Student: The target is a methyltransferase type 11 domain-containing protein from unclassified Nitrososphaerota: MVKHWFHSYLLQHYSKNRSLVLDVGCAMRPYNDDYQCKYIGLDLPTRSYEGLKPDIFSDGSKLPFQDNIFDLLVSYAVIPYVKNVDKLLQEMHRVLKPKGIAVIIIMNLRGLALHPDTDFKNRYSSTRLNQKLEEHKFKSVIEKNIIAWFWSNYYNWTSVYAYAVVTPRK

The starting binder is an antibody Fv: VH: EVQLVESGGGLVQPGGSLRLSCAASGFNFDDDLLTWVRQAPGKGLEWVSYIHPIVNVAYYADSVKGRFTISRDNSKNTLYLQMNSLRAEDTAVYYCAREHKNSVKRKKEVWGQGTLVTVSS VL: DIQMTQSPSSLSASVGDRVTITCQASQDIGYSLNWYQQKPGKAPKLLIYDAKKLETGVPSRFSGSGSGTDFTFTISSLQPEDIATYYCQQRWSNTWTFGQGTKVEIK

Modelled complex:
Amino acid sequence: MVKHWFHSYLLQHYSKNRSLVLDVGCAMRPYNDDYQCKYIGLDLPTRSYEGLKPDIFSDGSKLPFQDNIFDLLVSYAVIPYVKNVDKLLQEMHRVLKPKGIAVIIIMNLRGLALHPDTDFKNRYSSTRLNQKLEEHKFKSVIEKNIIAWFWSNYYNWTSVYAYAVVTPRK
Amino acid sequence: EVQLVESGGGLVQPGGSLRLSCAASGFNFDDDLLTWVRQAPGKGLEWVSYIHPIVNVAYYADSVKGRFTISRDNSKNTLYLQMNSLRAEDTAVYYCAREHKNSVKRKKEVWGQGTLVTVSS
Amino acid sequence: DIQMTQSPSSLSASVGDRVTITCQASQDIGYSLNWYQQKPGKAPKLLIYDAKKLETGVPSRFSGSGSGTDFTFTISSLQPEDIATYYCQQRWSNTWTFGQGTKVEIK
């Protein structure tokens, strides 16, 4: 699996000034070396962790953490596969610190259409992803870094990915 | 150099309580994953509990759930096991261990020498 | 909890023999299995992690294989110092169950 250069960049960028990240749906941790802070990987038990594996096996709809413990959350390629997105987002909101950031990366409608044999549970455009996040008391982070801002907007319009960087209203 | 030393074992009556301690020397507990394993006389190993190094999430074997509580105090470099409502079947040597870490900073697994807990009338 | 069943419960073999121990999980655990050696009166020692990876300082005569539910631990040429009880342990779930152990003796 080839790492996406911009996703590597984003994860490095947002973790640089953070203390503790939760990677929800970390799989075999393909971006493990990109994180610049303490890292907790979480996923469901699966059959094929031949490489790096999650630190904790759990369902994202009931996270085994106390409130307000993480200052960064990452949800990369998770939401299309999750049965109950509302519970996932509620739990993400709960465990994230008031000034924390969630970085959410999904395949958008164009990307999902390229994989017609996959049984996706949820299909979101960039617009619907942001609306869903607002429903769960998240607000968009104003991006000050010109590289992150430019390429996030460029890829949201031109690629198979949608990006959201949000903070909880608490 | 790198050591774990258990203490707090002894003779206790059924229904009683004990608190085991496991002190580290030669390293700090920072992000190390720590566990308790016990072995009854003449029996095999039984995993008891572990606690996550960063977020204090703890897991327990069904045989001890609700009666035992694992905790850690990184400032004292010490792992604890609070054992309540003790039963004869809890009689065992209790080991603490630091789990190996196969990452950039490789850490070899470390075990203590064990402390004997005897639950008898 | 995931149940781990070892076979055999004990065995006797001669120095130089190939020794094989199996471990079966009650569900698919991928590669999340460790093998431990324990000598009488001593703490356990990790030999193999993630089903097949050798821990630092462990002699190469020890090996592990398998995935899913069926796992095998092998001593390619039994040495006198290998007299011990061997345990498998699953690390798949949030509870880490051991097998019941296999006692290895010299004839």

Where do they meet?

Tutor: Numbering is sequential along each chain; residues marked heavy or light are the antibody's, and the rest are the target's. Heavy CDR2 covers a hydrophobic patch of Leu20, Ile40, Ile56, Phe65, Ile69 and Phe70. The light chain meets the target loop around Pro45 to Lys53 and the backbone of Phe57. All structures and binding effects here come from computational prediction, not laboratory measurement.

Student: The first candidate changes heavy Ser103 to Gly, in CDR3, where the serine has no stable target contact. What happens?

Tutor: It ranks far higher and is kept. The glycine backbone hydrogen-bonds to Asn32, heavy Asp31 gains a salt bridge with Lys38, and heavy Lys101 nears the similarly charged Arg29. In this setting, glycine's flexibility may help the loop settle.

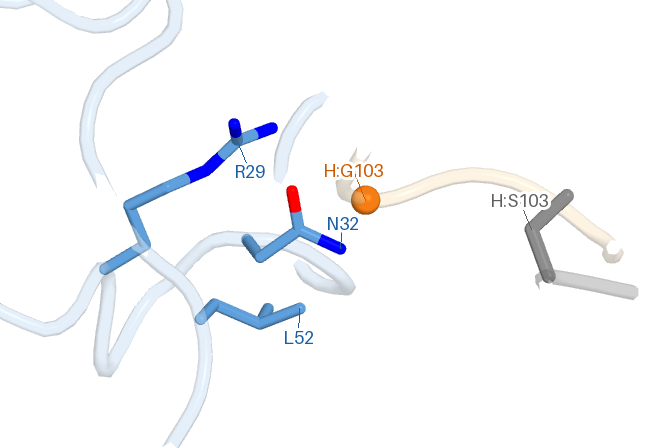
Heavy Ser103 to Gly, with the old residue gray, the new one orange, and target Arg29, Asn32 and Leu52 blue. Only one of the repeated predictions is pictured each time, with dashes for its possible hydrogen bonds; a bond that most other predictions lack is treated as absent in the text.

Student: Heavy Val55 nestles against Ile40, Phe65, Ile69 and Phe70. What about heavy Val55 to Ser?

Tutor: Predicted binding is far weaker, so valine stays. No reliable pose emerges, but a small polar side chain probably suits this greasy patch poorly.

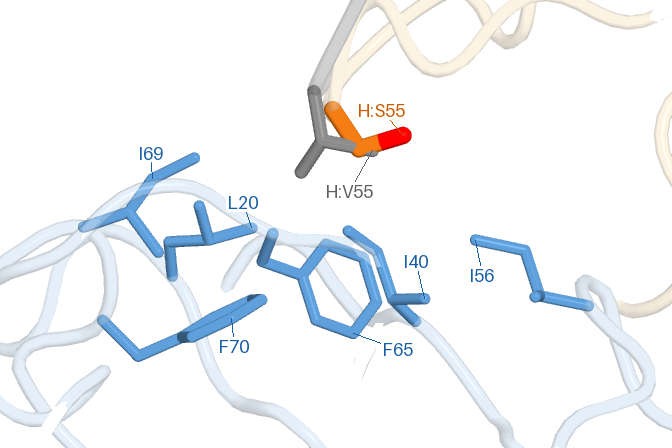
Heavy Val55 to Ser, with target Ile40, Phe65, Ile69 and Phe70.

Student: And heavy Val55 to Leu, against the same patch?

Tutor: It scores far below the best design so far and is dropped, again without a trustworthy pose. Hydrophobicity alone seems insufficient; valine's compact, branched shape may matter.

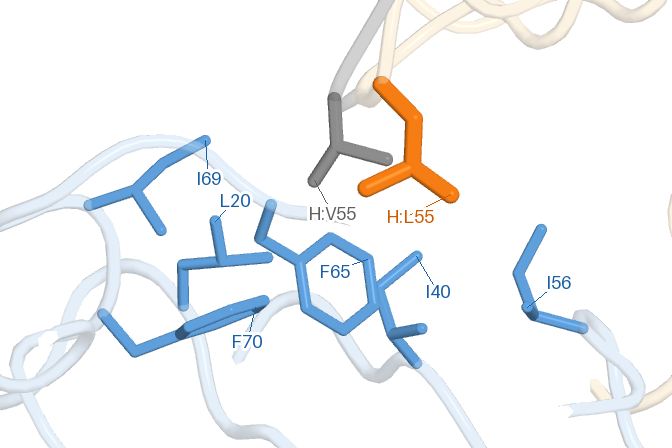
Heavy Val55 to Leu, with target Ile40, Phe65, Ile69 and Phe70.

Student: Light Ser93, in CDR3, only grazes Phe57. How does light Ser93 to Gly fare?

Tutor: It is expected to enhance affinity and carries forward. Glycine also just grazes Phe57, but light Trp92 now meets Tyr49, heavy Asn102 meets Leu52, and heavy Lys101 is no longer near Arg29. The benefit may come through these indirect adjustments.

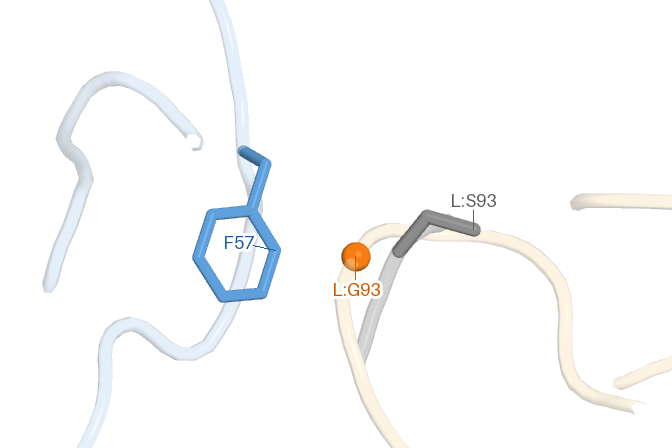
Light Ser93 to Gly, with target Phe57.

Student: Next come heavy His52 to Ile and light Arg91 to Glu together. The histidine rests on Ile40 and Ile56, while the arginine's backbone hydrogen-bonds to Lys53.

Tutor: The pair ranks higher, and both are kept. Isoleucine lies against Ile56, while glutamate retains the backbone bond and adds a salt bridge to Lys53. Heavy Lys101 pairs with Asp55 but approaches Arg29 again, and heavy Ile54 loses Ile40. Offering Lys53 an opposite charge plausibly helps, though neither change can be credited alone.

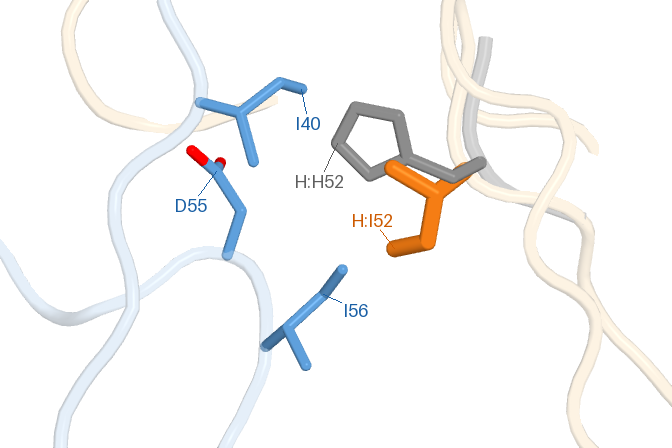
Heavy His52 to Ile, with target Ile40, Asp55 and Ile56.

Student: Heavy Asn102 touches Leu52 and hydrogen-bonds to the Lys53 backbone. What does heavy Asn102 to Pro do?

Tutor: Predicted binding is about the same, so asparagine remains. Proline leans on Lys53 and its backbone bonds to Arg29, perhaps an even trade.

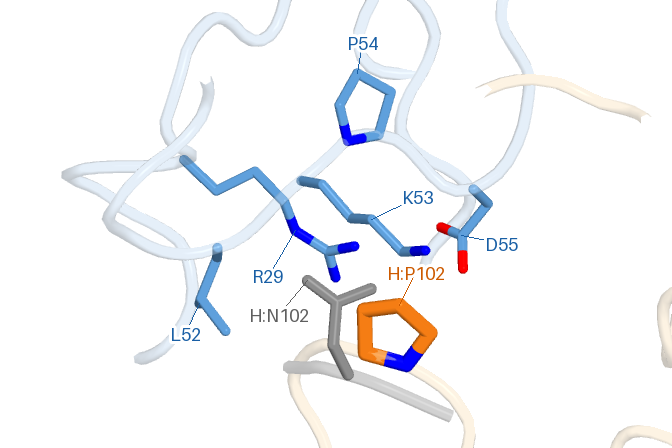
Heavy Asn102 to Pro, with target Arg29, Leu52 and Lys53.

Student: And light Asn94 to Phe? The asparagine lies against Phe57 and hydrogen-bonds to its backbone.

Tutor: That is predicted to diminish binding sharply and is discarded. The pose shifts, leaving the new ring scarcely touching Phe57. Phenylalanine's side chain cannot make the hydrogen bond, and its bulk may not fit.

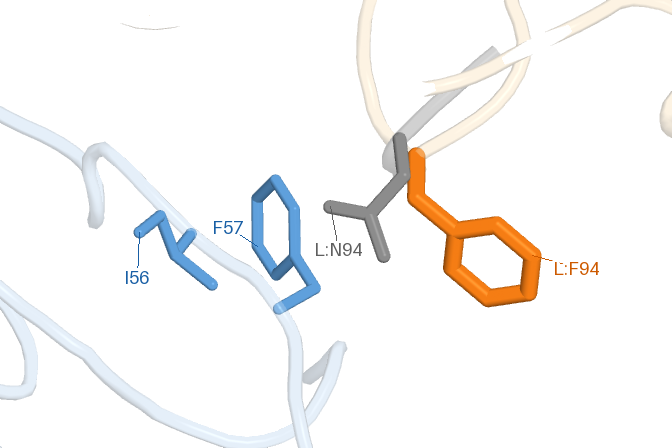
Light Asn94 to Phe, with target Ile56 and Phe57.

Student: Heavy Val57 sits against Ile56 and Phe65. How about heavy Val57 to Ser?

Tutor: This candidate ranks lower, so valine stays. Serine merely brushes Ile56, Pro64 and Phe65, probably giving up useful hydrophobic packing.

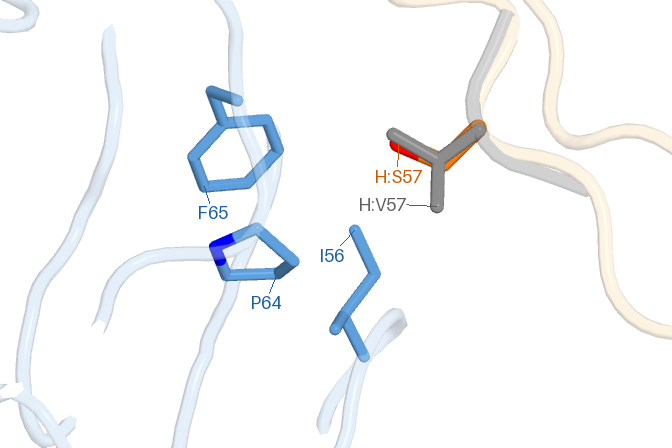
Heavy Val57 to Ser, with target Ile56, Pro64 and Phe65.

Student: Heavy Gly103 has its backbone bond to Asn32. What happens with the reversal, heavy Gly103 to Ser?

Tutor: It scores about level with the best design so far, and glycine is retained. Serine loses that bond and skims Leu52. Heavy Lys101 loses its links to Tyr39 and Asp55 but escapes Arg29, while light Asp28 and light Asp50 gain salt bridges to Arg47 and Lys53, respectively. Glycine's earlier advantage apparently depends on the surrounding sequence.

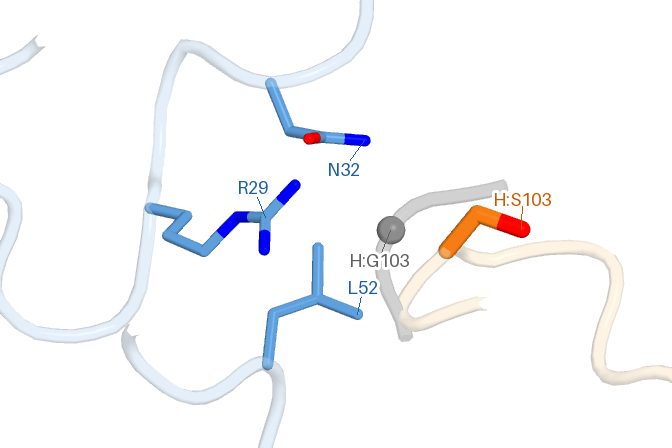
Heavy Gly103 to Ser, with target Arg29, Asn32 and Leu52.

Student: What about heavy Pro53 to Val? The proline hardly reaches Ile40.

Tutor: Predicted binding is stronger, and the change is adopted. Valine itself makes no lasting contact, but heavy Ile54 regains Ile40. Heavy Asp30 takes over the Lys38 salt bridge from heavy Asp31, which now rests against that lysine, and heavy Asn102 loses Leu52. Replacing the rigid proline may let its neighbours seat better.

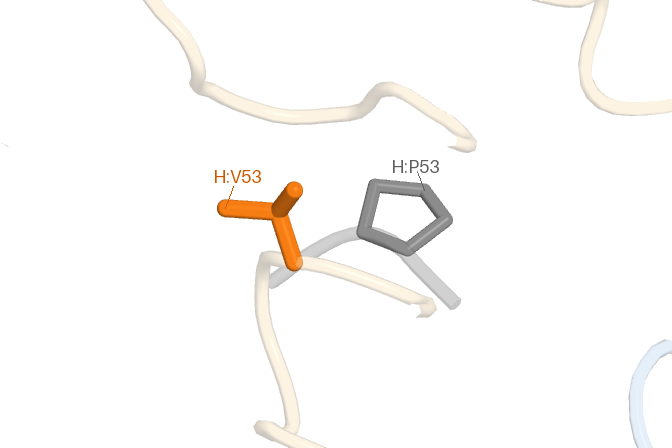
Heavy Pro53 to Val, with no target residue close enough to show.

Student: Heavy Lys101 bonds to the Tyr39 backbone and pairs with Asp55, close to positive Arg29. How does heavy Lys101 to Arg compare?

Tutor: It ranks about equally, so lysine stays. Arginine keeps both bonds without the close approach to Arg29, and heavy Asn102 gains contacts with Arg29 and Leu52. Either positive side chain seems to serve.

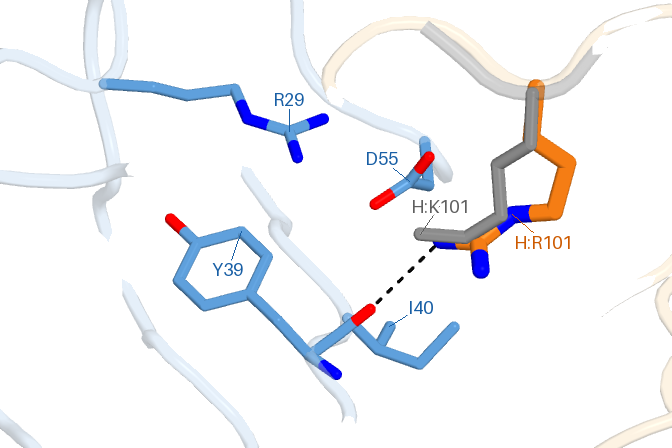
Heavy Lys101 to Arg, with target Arg29, Tyr39 and Asp55.

Student: Light Ile29, in CDR1, only brushes Ser48. And light Ile29 to Val?

Tutor: Expected affinity is essentially unchanged, and isoleucine remains. Valine has no persistent contact, though heavy Asn102 gains a backbone bond to Arg29. Trimming so peripheral a side chain probably matters little.

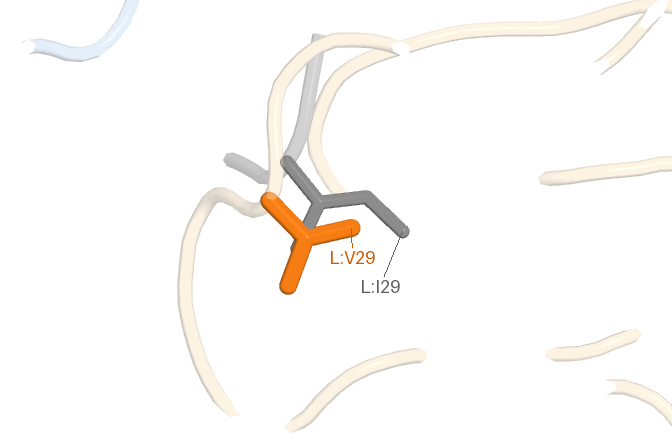
Light Ile29 to Val, with no target residue near enough to draw.

Student: Another candidate combines heavy Val55 to Met with heavy Asn102 to His. The valine occupies its hydrophobic patch, and the asparagine hydrogen-bonds to Asp55 and the Lys53 backbone.

Tutor: Together they are expected to reduce affinity greatly, and neither is kept. Methionine covers the same patch plus Leu20, but heavy Val57 loses Ile56. Histidine gives up both hydrogen bonds and only grazes Asp55. Crowding, lost bonds or both could be responsible.

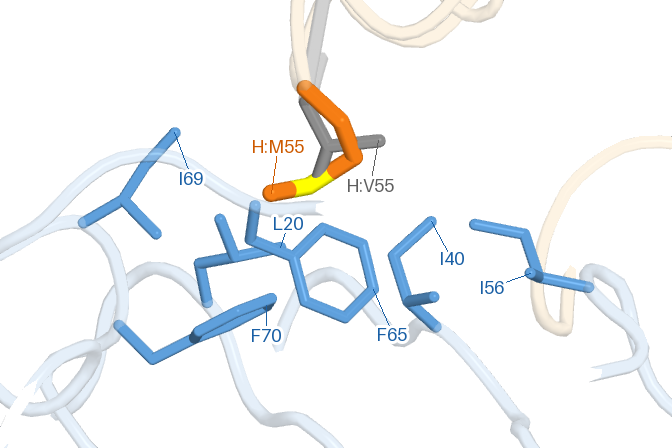
Heavy Val55 to Met, with target Leu20, Ile40, Ile56, Phe65, Ile69 and Phe70.

Student: Light Tyr31 rests against Glu50. What comes of light Tyr31 to Phe?

Tutor: The two score alike, so tyrosine stays. Phenylalanine makes the same contact, suggesting that the hydroxyl is dispensable.

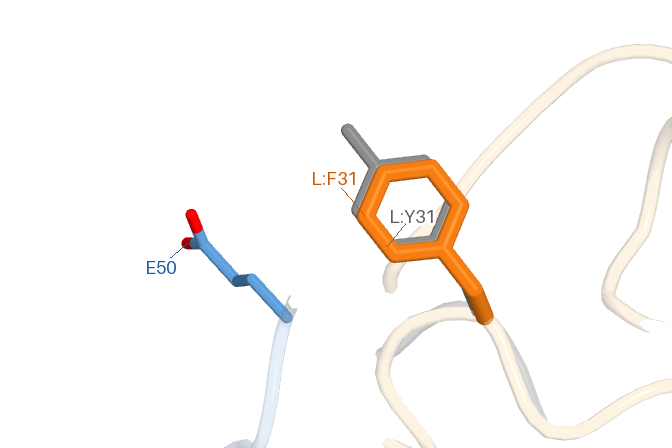
Light Tyr31 to Phe, with target Glu50.

Student: And light Gly30 to Pro, where the glycine backbone hydrogen-bonds to Ser48?

Tutor: Predicted binding holds roughly steady, and glycine is retained. Proline presses against Ser48 instead, light Trp92 loses Pro45, and heavy Asn102 gains a backbone bond to Arg29. These shifts may cancel out.

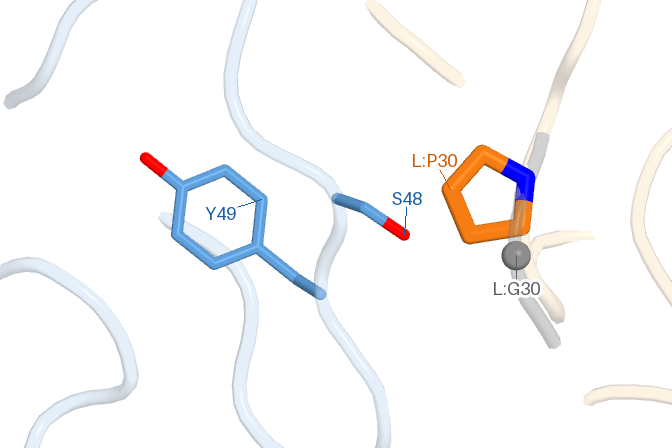
Light Gly30 to Pro, with target Ser48 and Tyr49.

Student: Which design is best overall?

Tutor: The one combining heavy His52 to Ile, heavy Pro53 to Val, heavy Ser103 to Gly, light Arg91 to Glu and light Ser93 to Gly. It ranks far higher than the start, with a confidently predicted interface: VH: EVQLVESGGGLVQPGGSLRLSCAASGFNFDDDLLTWVRQAPGKGLEWVSYIIVIVNVAYYADSVKGRFTISRDNSKNTLYLQMNSLRAEDTAVYYCAREHKNGVKRKKEVWGQGTLVTVSS VL: DIQMTQSPSSLSASVGDRVTITCQASQDIGYSLNWYQQKPGKAPKLLIYDAKKLETGVPSRFSGSGSGTDFTFTISSLQPEDIATYYCQQEWGNTWTFGQGTKVEIK

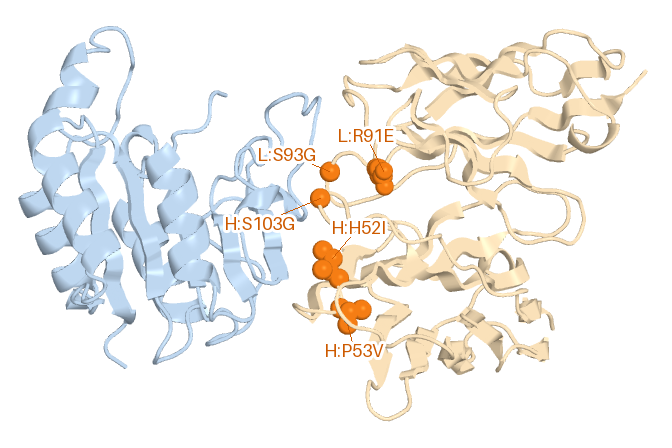
The final complex, with the target pale blue, the binder pale orange, and side chains that differ from the start as orange spheres.

Student: So what does this target want from a binder?

Tutor: The predictions favor a hydrophobic heavy CDR2, with compact valines at heavy 55 and 57 against the patch around Phe65, alongside heavy Ile52 and heavy Ile54. They also favor a small hydrogen-bonding side chain, light Asn94, at the Phe57 backbone.

Around these, the preferred design matches charges: heavy Asp30 with Lys38, light Glu91 with Lys53, and lysine or arginine at heavy 101 with Asp55. Heavy Val53 and light Gly93 appear to help indirectly. Light 29 to 31 tolerate the changes tried, as heavy 102 tolerates proline, and the value of heavy Gly103 depends on context.

The predictions argue against serine at heavy 55 or 57, leucine at heavy 55, heavy Met55 combined with heavy His102, and phenylalanine at light 94.